Biochemist: Which surface does this antibody Fv cover on the polyhydroxyalkanoic acid system protein from Dinghuibacter?

The target sequence: MCDFTFPMTTSPESLVEKMSKSISGIGGTLTGDAKAGQFQISTPVGKITGSYQLADQNLQIHIEEKPFFLSCGQIEGQLKKALEGA

The starting antibody: VH: QVQLVQSGAEVKKPGASVKVSCKASGYSSDPYVMNWVRQAPGQGLEWMGWIISHLGFPNYAQKVQGRVTMTADTSTSTAYMDLRSLRSDDTAVYYCARVLEITVGGREELDEVWGQGTTVTVSS VL: DIVMTQTPLSLSVTPGQPASISCKSSQSLVDDKGKNHLYWYLQKPGQPPQLLIYEASKRFSGVPDRFSGSGSGTDFTLKISRVEAEDVGIYYCMQENEESNTFGQGTKVEIK

This is the structural model for those sequences.
């Protein structure tokens, strides 16, 4: 169980589209809109599941389930890559 | 039955590098976790790290951090462990072990297969 | 790193008799869902390790029911109800966590 907050640097619609594409590229799905939604990423030893909210110029991400041996830091790093405009 | 076939034995000098391959037979592009475990002569098992194939994120044991790179080529169903700056105490049999969860009768179960081992000898 | 301590380091067992191996961890292995991330392996002579037990008590596919695992937290036990000739080898416990996996020292089981 992990909680992350990232500052938004683009429109909510653009950010959600980027998140959806990035998550799909690693074998996951994202459902939702520019305010809130849910996502799932399959791994060979379980799923990473969670939700997001876009509010107050922040992206809030909550991880509900993850494989035991994956740290919040590793998941955060993967999410930063998926969100990276740089 | 699924098998992991590892590359052949290696003899290296101190300071060299070795790259051990681990190829799965009978698997498609399914994602997996590949663990690498070594065993020095007459010694127990020592975990070296893992890599998640499609995510490309490894986790390395502290003892080998900085000297090891683990990779996975999903197109060839082959994982690699590259150990650099070899020392005599790196002499060991190196095993790969492939782990994934499978669904059996609506329940998730663990599937795990080991390679035959690759002997790496580091001597001056 | 979590230290895994096995006892005994060696067993000599009459065929058909039970065997019991203890594994103790320096830290609790139970997660927030109550699962214990403890594994048991057997390495038969000249072979790679093979998984016997995962999650402290779940038998891996194809493992005979004479093998059973028990325990929680820091204290774990592997039991073989009736030792057979093919059970000879070195038994290892292993833990996994977010940082590393670590093995116990091994317990050599022989038939006398």
């Amino acid at each position: 169980m992990c909680d992350f907050t990232f500052p938004m640097t683009t429109s909510p619609e653009s950010l959600v589209e980027k998140m959806s594409k990035s998550i799909s590229g690693i074998g996951g799905t994202l459902t939702g809109d520019a305010k809130a939604g849910q996502f799932q990423i399959s791994t060979p030893v379980g799923k990473i599941t969670g939700s997001y909210q876009l509010a107050d110029q922040n992206l809030q991400i909550h991880i509900e389930e993850k494989p035991f041996f994956l740290s919040c830091g590793q998941i955060e790093g993967q999410l930063k890559k998926a969100l990276e405009g740089a | 039955q699924v098998q992991l076939v590892q590359s052949g034995a290696e003899v290296k000098k101190p300071g060299a590098s070795v790259k051990v391959s681990c190829k799965a037979s009978g698997y498609s592009s399914d994602p997996y976790v590949m663990n690498w475990v070594r065993q020095a002569p007459g010694q127990g098992l020592e975990w070296m790290g893992w890599i998640i194939s499609h995510l490309g994120f490894p986790n390395y044991a502290q003892k080998v951090q900085g000297r090891v790179t683990m990779t996975a080529d999903t197109s060839t169903s082959t994982a690699y462990m590259d150990l650099r700056s070899l020392r005599s105490d790196d002499t060991a049999v190196y095993y790969c072990a492939r782990v994934l969860e499978i669904t059996v009768g609506g329940r998730e179960e663990l599937d795990e297969v080991w390679g035959q081992g690759t002997t790496v000898t580091v001597s001056s | 790193d979590i230290v895994m301590t096995q006892t005994p380091l060696s067993l000599s067992v009459t065929p058909g008799q039970p065997a019991s191996i203890s594994c103790k961890s320096s830290q609790s292995l139970v997660d927030d869902k109550g699962k214990n991330h403890l594994y048991w392996y057997l390495q038969k002579p000249g072979q790679p390790p093979q998984l016997l037990i995962y999650e402290a008590s779940k038998r891996f596919s194809g493992v005979p029911d004479r093998f059973s695992g028990s325990g929680s937290g820091t204290d774990f036990t592997l039991k073989i109800s009736r030792v057979e000739a093919e059970d000879v080898g070195i038994y290892y416990c292993m833990q996994e966590n977010e940082e590393s996996n670590t093995f116990g020292q091994g317990t050599k089981v022989e038939i006398k």

Structural biologist: A largely hydrophobic patch formed by the loop around P44 and V45, the loop from K66 to S71, and helical residues including I26 and Q78. Antibody residues carry H: or L: for heavy or light chain, numbered sequentially along each; target residues have no prefix. All structures and binding effects here come from computation, not laboratory measurement.

Biochemist: What happens with H:Y32W plus H:L55N? The tyrosine grazes P44, and the leucine rests against I26.

Structural biologist: Predicted affinity falls sharply, and no reliable pose emerges. A bulkier ring or the loss of a hydrophobic contact could be responsible, but the pair cannot be separated.

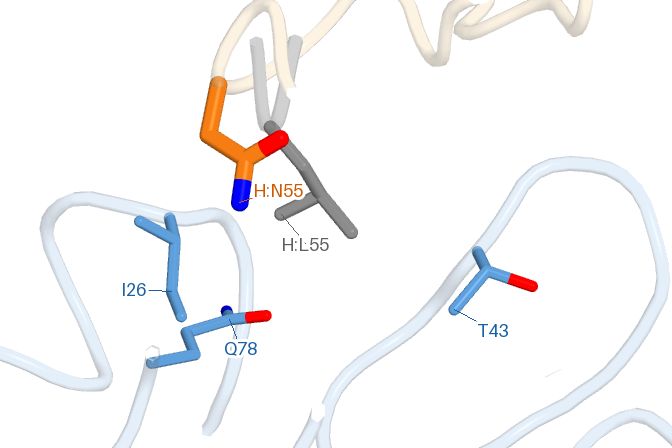
H:L55N overlaid on the starting pose near I26, T43 and Q78, with the old side chain gray, the new one orange and target residues blue. These views use one predicted model apiece and draw its polar contacts as dashes; the description keeps to bonds found in a majority of the models.

Biochemist: And L:H37M, in CDR-L1? That histidine lies against F68.

Structural biologist: It is predicted to be very harmful, leaving the binding mode uncertain. Flexible methionine may be a poor substitute for a compact, flat ring beside F68.

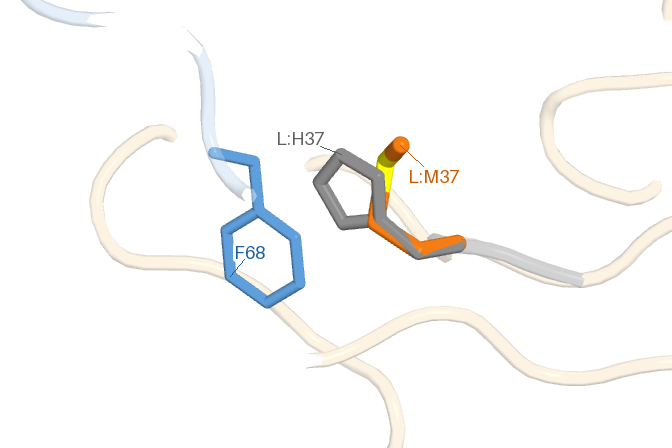
L:H37M overlaid on the starting pose beside F68.

Biochemist: L:E98 forms a salt bridge with K66 and touches F69, L70 and S71. What does L:E98D do?

Structural biologist: The mutation is predicted to be harmless, with no real gain, so it is not kept. The shorter acid retains F69 and S71 but loses K66 and L70. Meanwhile H:I52 reaches F69 and H:N59 hydrogen-bonds to Q74, which may compensate. The salt bridge appears dispensable here.

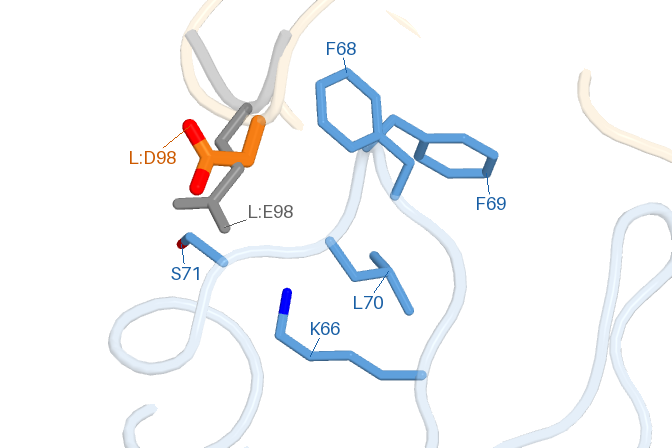
L:E98D with K66, F68, F69, L70 and S71.

Biochemist: What about H:E108L with L:E96Q? The first glutamate has no stable target contact, and the second only brushes F68 and F69.

Structural biologist: Predicted affinity increases, and this mutant becomes the working design. L:Q96 settles against both phenylalanines, while H:L108 still has no lasting contact. H:N59 gains a hydrogen bond to Q74, and L:D31 eases away from F68. A neutral amide plausibly suits those rings better than a charge, though either mutation could supply the benefit.

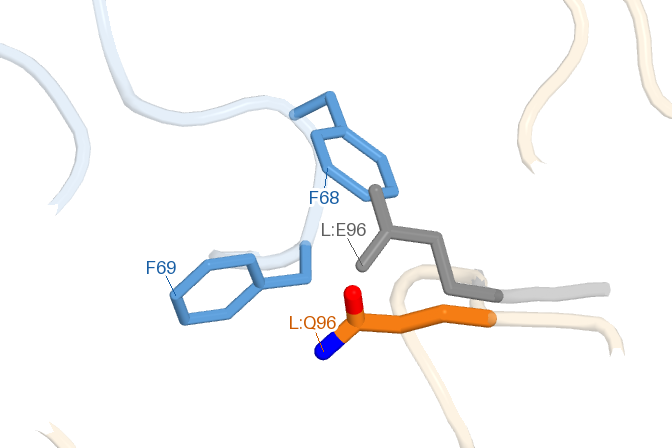
L:E96Q beside F68 and F69.

Biochemist: On that background, how does L:E98Y fare? The glutamate still pairs with K66 and contacts F69 through S71.

Structural biologist: Predicted affinity drops steeply, with no dependable pose. Since aspartate is tolerated without the salt bridge, the ring's bulk or the missing charge may be the problem.

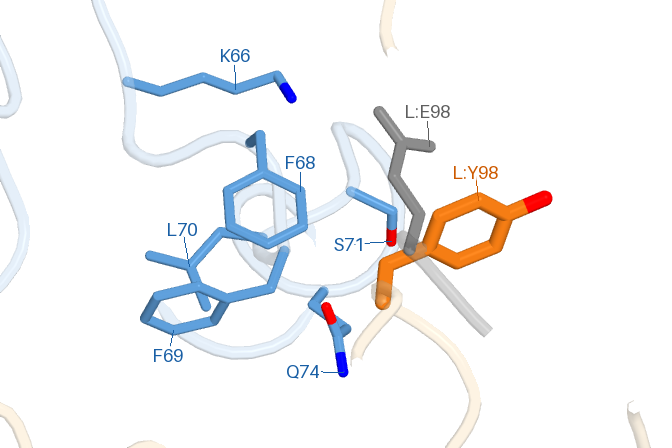
L:E98Y with K66, F68, F69, L70, S71 and Q74.

Biochemist: H:I52 in CDR-H2 sits against P44 and L70. What comes of H:I52L?

Structural biologist: That is predicted to be harmful. Leucine touches the same residues, but H:F57 loses Q74. Moving the side chain's branch point may disturb neighboring packing.

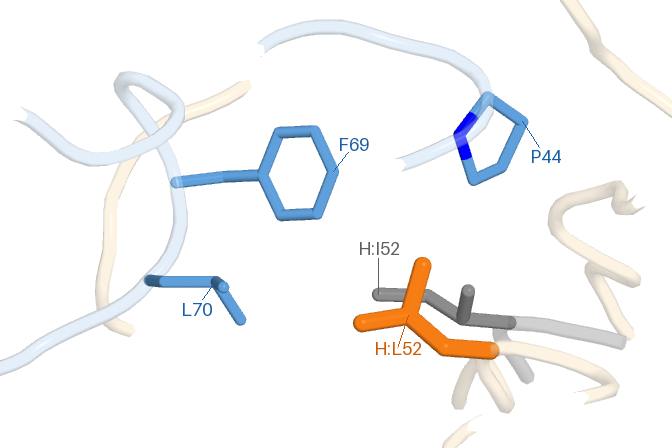
H:I52L among P44, F69 and L70.

Biochemist: Take H:L55M with H:E101F. The leucine contacts I26; the glutamate lies against V45 and shares a backbone-to-backbone hydrogen bond with P44.

Structural biologist: Together they decrease predicted affinity. H:F101 keeps both interactions, whereas H:M55 leaves I26 and only skims T43 and I48. That lost packing could matter, but this mutant cannot apportion the cost.

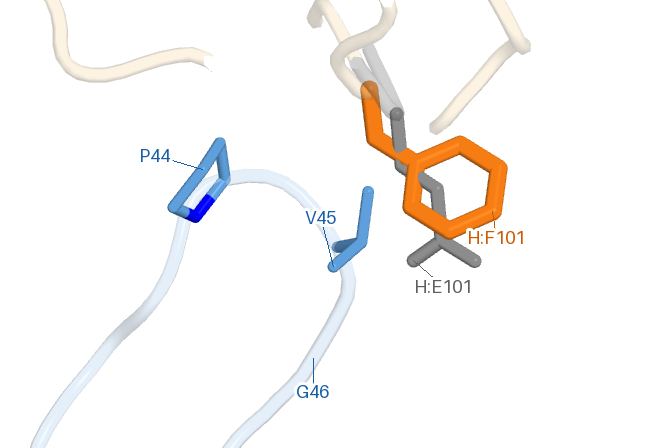
H:E101F near P44, V45 and G46.

Biochemist: What about H:V33W, where the CDR-H1 valine touches V45?

Structural biologist: The predicted loss of affinity is large. Tryptophan keeps V45 and reaches F69, but H:I52 loses P44 and H:N59 loses its bond to Q74. The big ring probably displaces its neighbors.

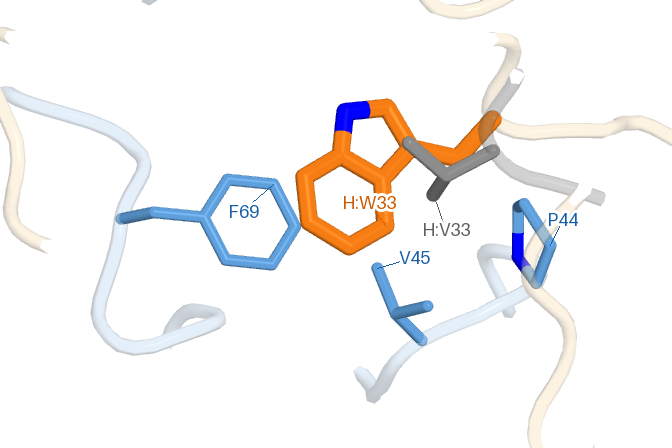
H:V33W with P44, V45 and F69.

Biochemist: H:L100 in CDR-H3 leans on P44. How does H:L100D compare?

Structural biologist: Predicted affinity decreases. Aspartate still touches P44, H:H54 gains I26, and the H:P58 backbone bonds to Q74, but H:F57 and H:N59 both lose Q74. Placing a charge against a nonpolar proline ring is probably costly.

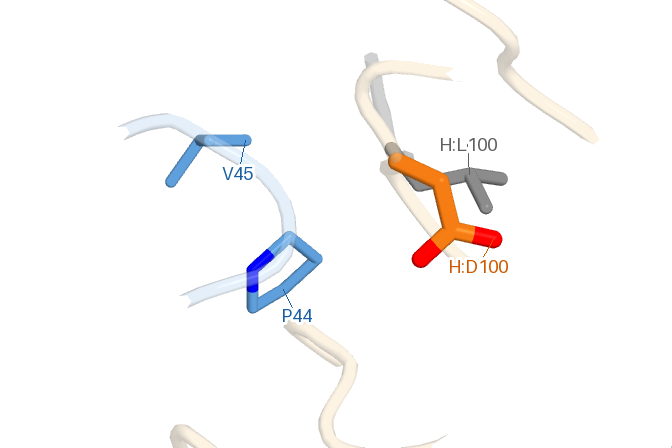
H:L100D beside P44 and V45.

Biochemist: Back at the histidine against F68, what does L:H37Y give?

Structural biologist: A strongly harmful change, by prediction. Tyrosine still meets F68, but the pose shifts: H:F57 loses L70, H:N59 loses Q74 and L:Q96 loses F68. Taken with methionine, this suggests the site needs histidine's particular size and polarity, beyond simply an aromatic ring.

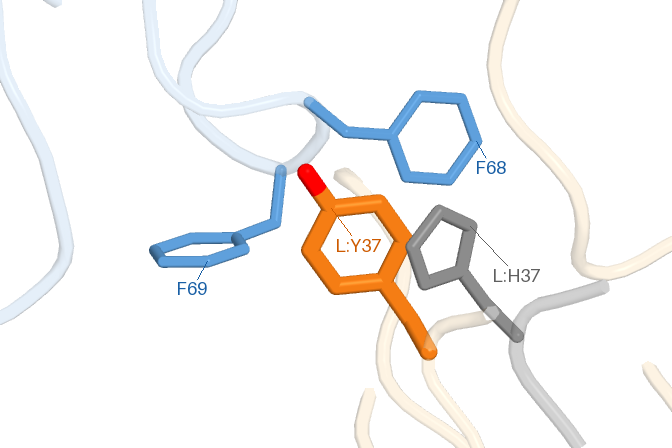
L:H37Y beside F68 and F69.

Biochemist: And H:I52V with L:D31F? The isoleucine contacts P44 and L70, while the aspartate now only grazes F68.

Structural biologist: Predicted affinity is far lower, and the complex cannot be placed with confidence. Valine might underfill its site, or phenylalanine might crowd CDR-L1; neither is isolated.

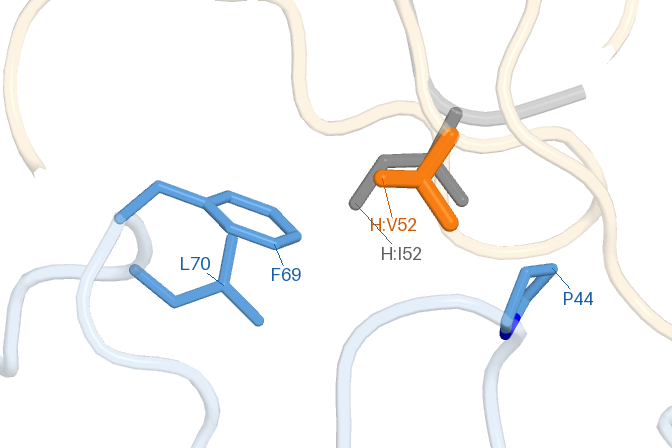
H:I52V with P44, F69 and L70.

Biochemist: What if H:L55G removes the side chain resting on I26?

Structural biologist: It is predicted to be harmful. Glycine makes no persistent target contact. Lost hydrophobic packing is the likely cause, perhaps along with a looser loop.

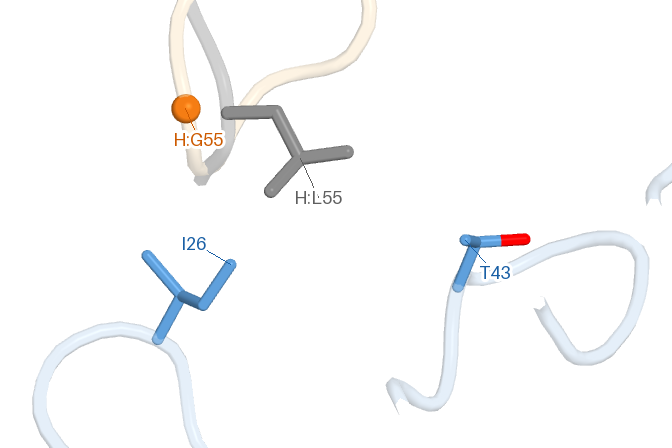
H:L55G near I26 and T43.

Biochemist: Consider H:P31I with H:F57Y. The proline meets P44, and the phenylalanine lies across L70, Q74 and Q78.

Structural biologist: The pair brings a large decrease in predicted affinity and no trustworthy pose. Replacing proline may loosen CDR-H1, or the added hydroxyl may fit poorly against the helix. Either remains possible.

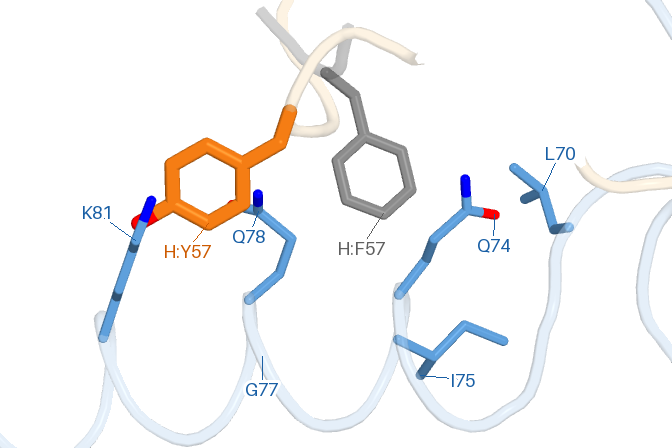
H:F57Y overlaid on the working design's pose, with L70, Q74, I75, G77, Q78 and K81.

Biochemist: What does H:E101I do alone, at the glutamate that bonds to P44 and touches V45?

Structural biologist: Predicted affinity goes down. The backbone bond and V45 contact survive, but H:F57 and H:N59 lose Q74. As with the mutant containing phenylalanine here, local contacts don't explain the result; glutamate may help the loop's shape or solvation.

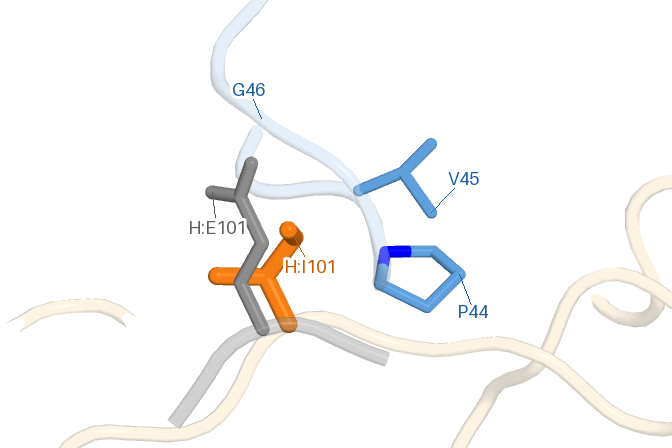
H:E101I with P44, V45 and G46.

Biochemist: Now combine H:E101I, at that same P44 and V45 contact, with L:D31E, where aspartate brushes F68.

Structural biologist: This mutant is predicted to be very harmful relative to the working design. H:I101 again keeps its contacts, while L:E31 has no steady partner. The loss exceeds that of H:E101I alone, suggesting the longer acid adds a cost, though so faint a contact hardly explains it.

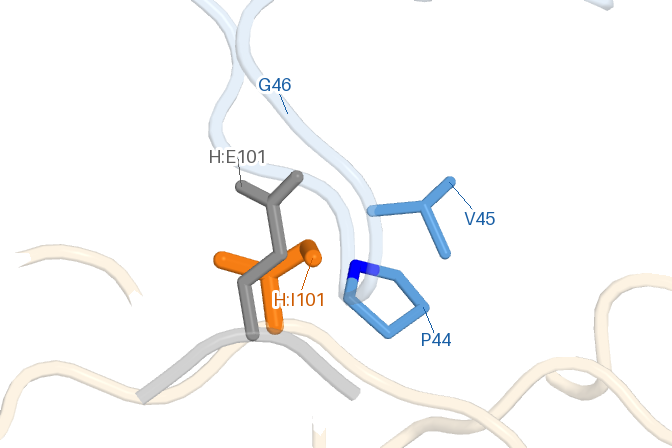
H:E101I in the double mutant, near P44, V45 and G46.

Biochemist: How about H:P31K with L:E98Y? That replaces the proline against P44 and the glutamate contacting K66 and F69 through S71.

Structural biologist: Predicted affinity decreases, though less than with L:E98Y alone. Lysine merely skims G27 and P44; tyrosine touches F69 and S71 but not K66 or L70. H:I52 gains F69, H:H54 bonds to the S42 backbone and L:D31 regains F68, while H:N59 loses Q74 and L:Q96 loses F68. Tyrosine can apparently be accommodated, perhaps through this rearrangement, but without benefit.

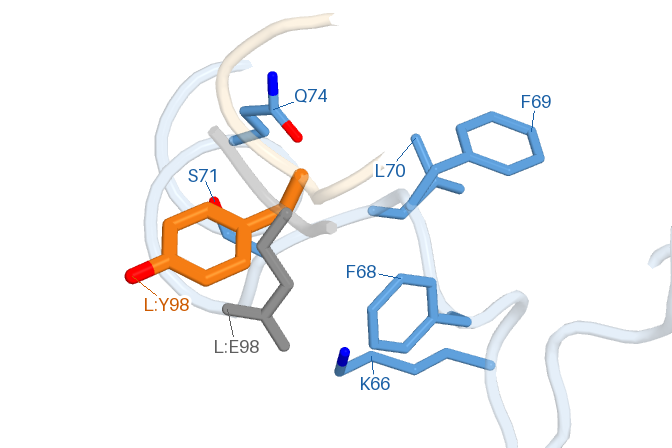
L:E98Y in the double mutant, with K66, F68, F69, L70, S71 and Q74.

Biochemist: And H:P58D? That CDR-H2 proline has no stable contact with the target.

Structural biologist: It is predicted to be helpful and joins the working design. The backbone of H:D58 hydrogen-bonds to Q74, while H:N59 gives up its bond there. The H:G56 backbone bonds to Q78, H:L55 adds T43 and H:F57 reaches I48. Removing proline's constraint probably lets the loop seat more closely; aspartate's charge has no evident partner.

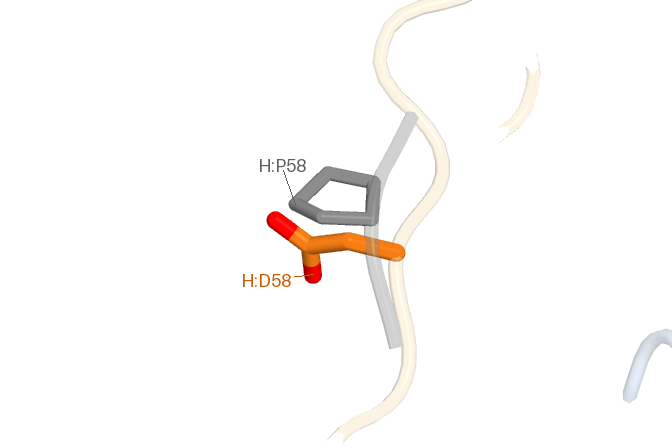
Close-up of H:P58D, with no target residue drawn.

Biochemist: Which design comes out best overall?

Structural biologist: The one carrying H:P58D, H:E108L and L:E96Q. Its predicted affinity is far above the starting antibody's, and its interface is modelled with confidence.

Its sequences: VH: QVQLVQSGAEVKKPGASVKVSCKASGYSSDPYVMNWVRQAPGQGLEWMGWIISHLGFDNYAQKVQGRVTMTADTSTSTAYMDLRSLRSDDTAVYYCARVLEITVGGRLELDEVWGQGTTVTVSS VL: DIVMTQTPLSLSVTPGQPASISCKSSQSLVDDKGKNHLYWYLQKPGQPPQLLIYEASKRFSGVPDRFSGSGSGTDFTLKISRVEAEDVGIYYCMQQNEESNTFGQGTKVEIK

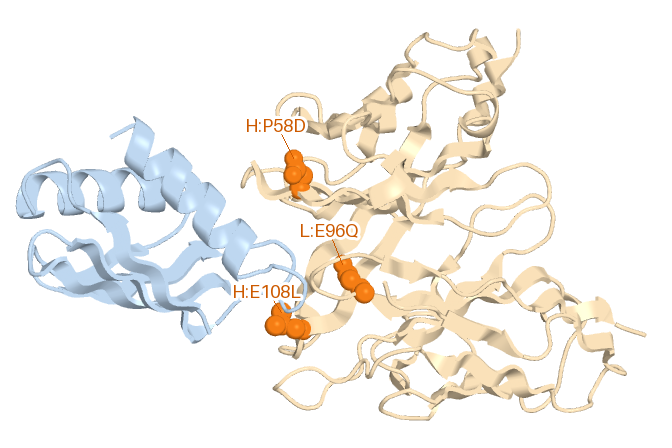
The whole final complex, target pale blue and antibody pale orange, with side chains that differ from the start as orange spheres.

Biochemist: So what does this target want from a binder?

Structural biologist: The predictions favor closely fitted nonpolar side chains around P44 and V45: proline at H:31, small valine at H:33 and isoleucine at H:52, with leucine retained at H:100. H:E101 supplies a backbone bond to P44, yet its glutamate is preferred over the hydrophobic replacements tried.

The F68 to L70 stretch takes H:W50, which was never varied, L:H37, neutral L:Q96 and an acid at L:98, whose salt bridge seems optional. Toward the helices, the predictions favor H:L55 against I26, H:F57 across I48, L70 and the Q74 to Q78 stretch, and a CDR-H2 backbone free to bond with both glutamines.

They argue against larger rings at H:33, L:37 and L:98, a charge at H:100, and reshaping H:52 or stripping H:55. Although the patch is hydrophobic, added hydrophobic bulk at its contacts is generally predicted to weaken binding.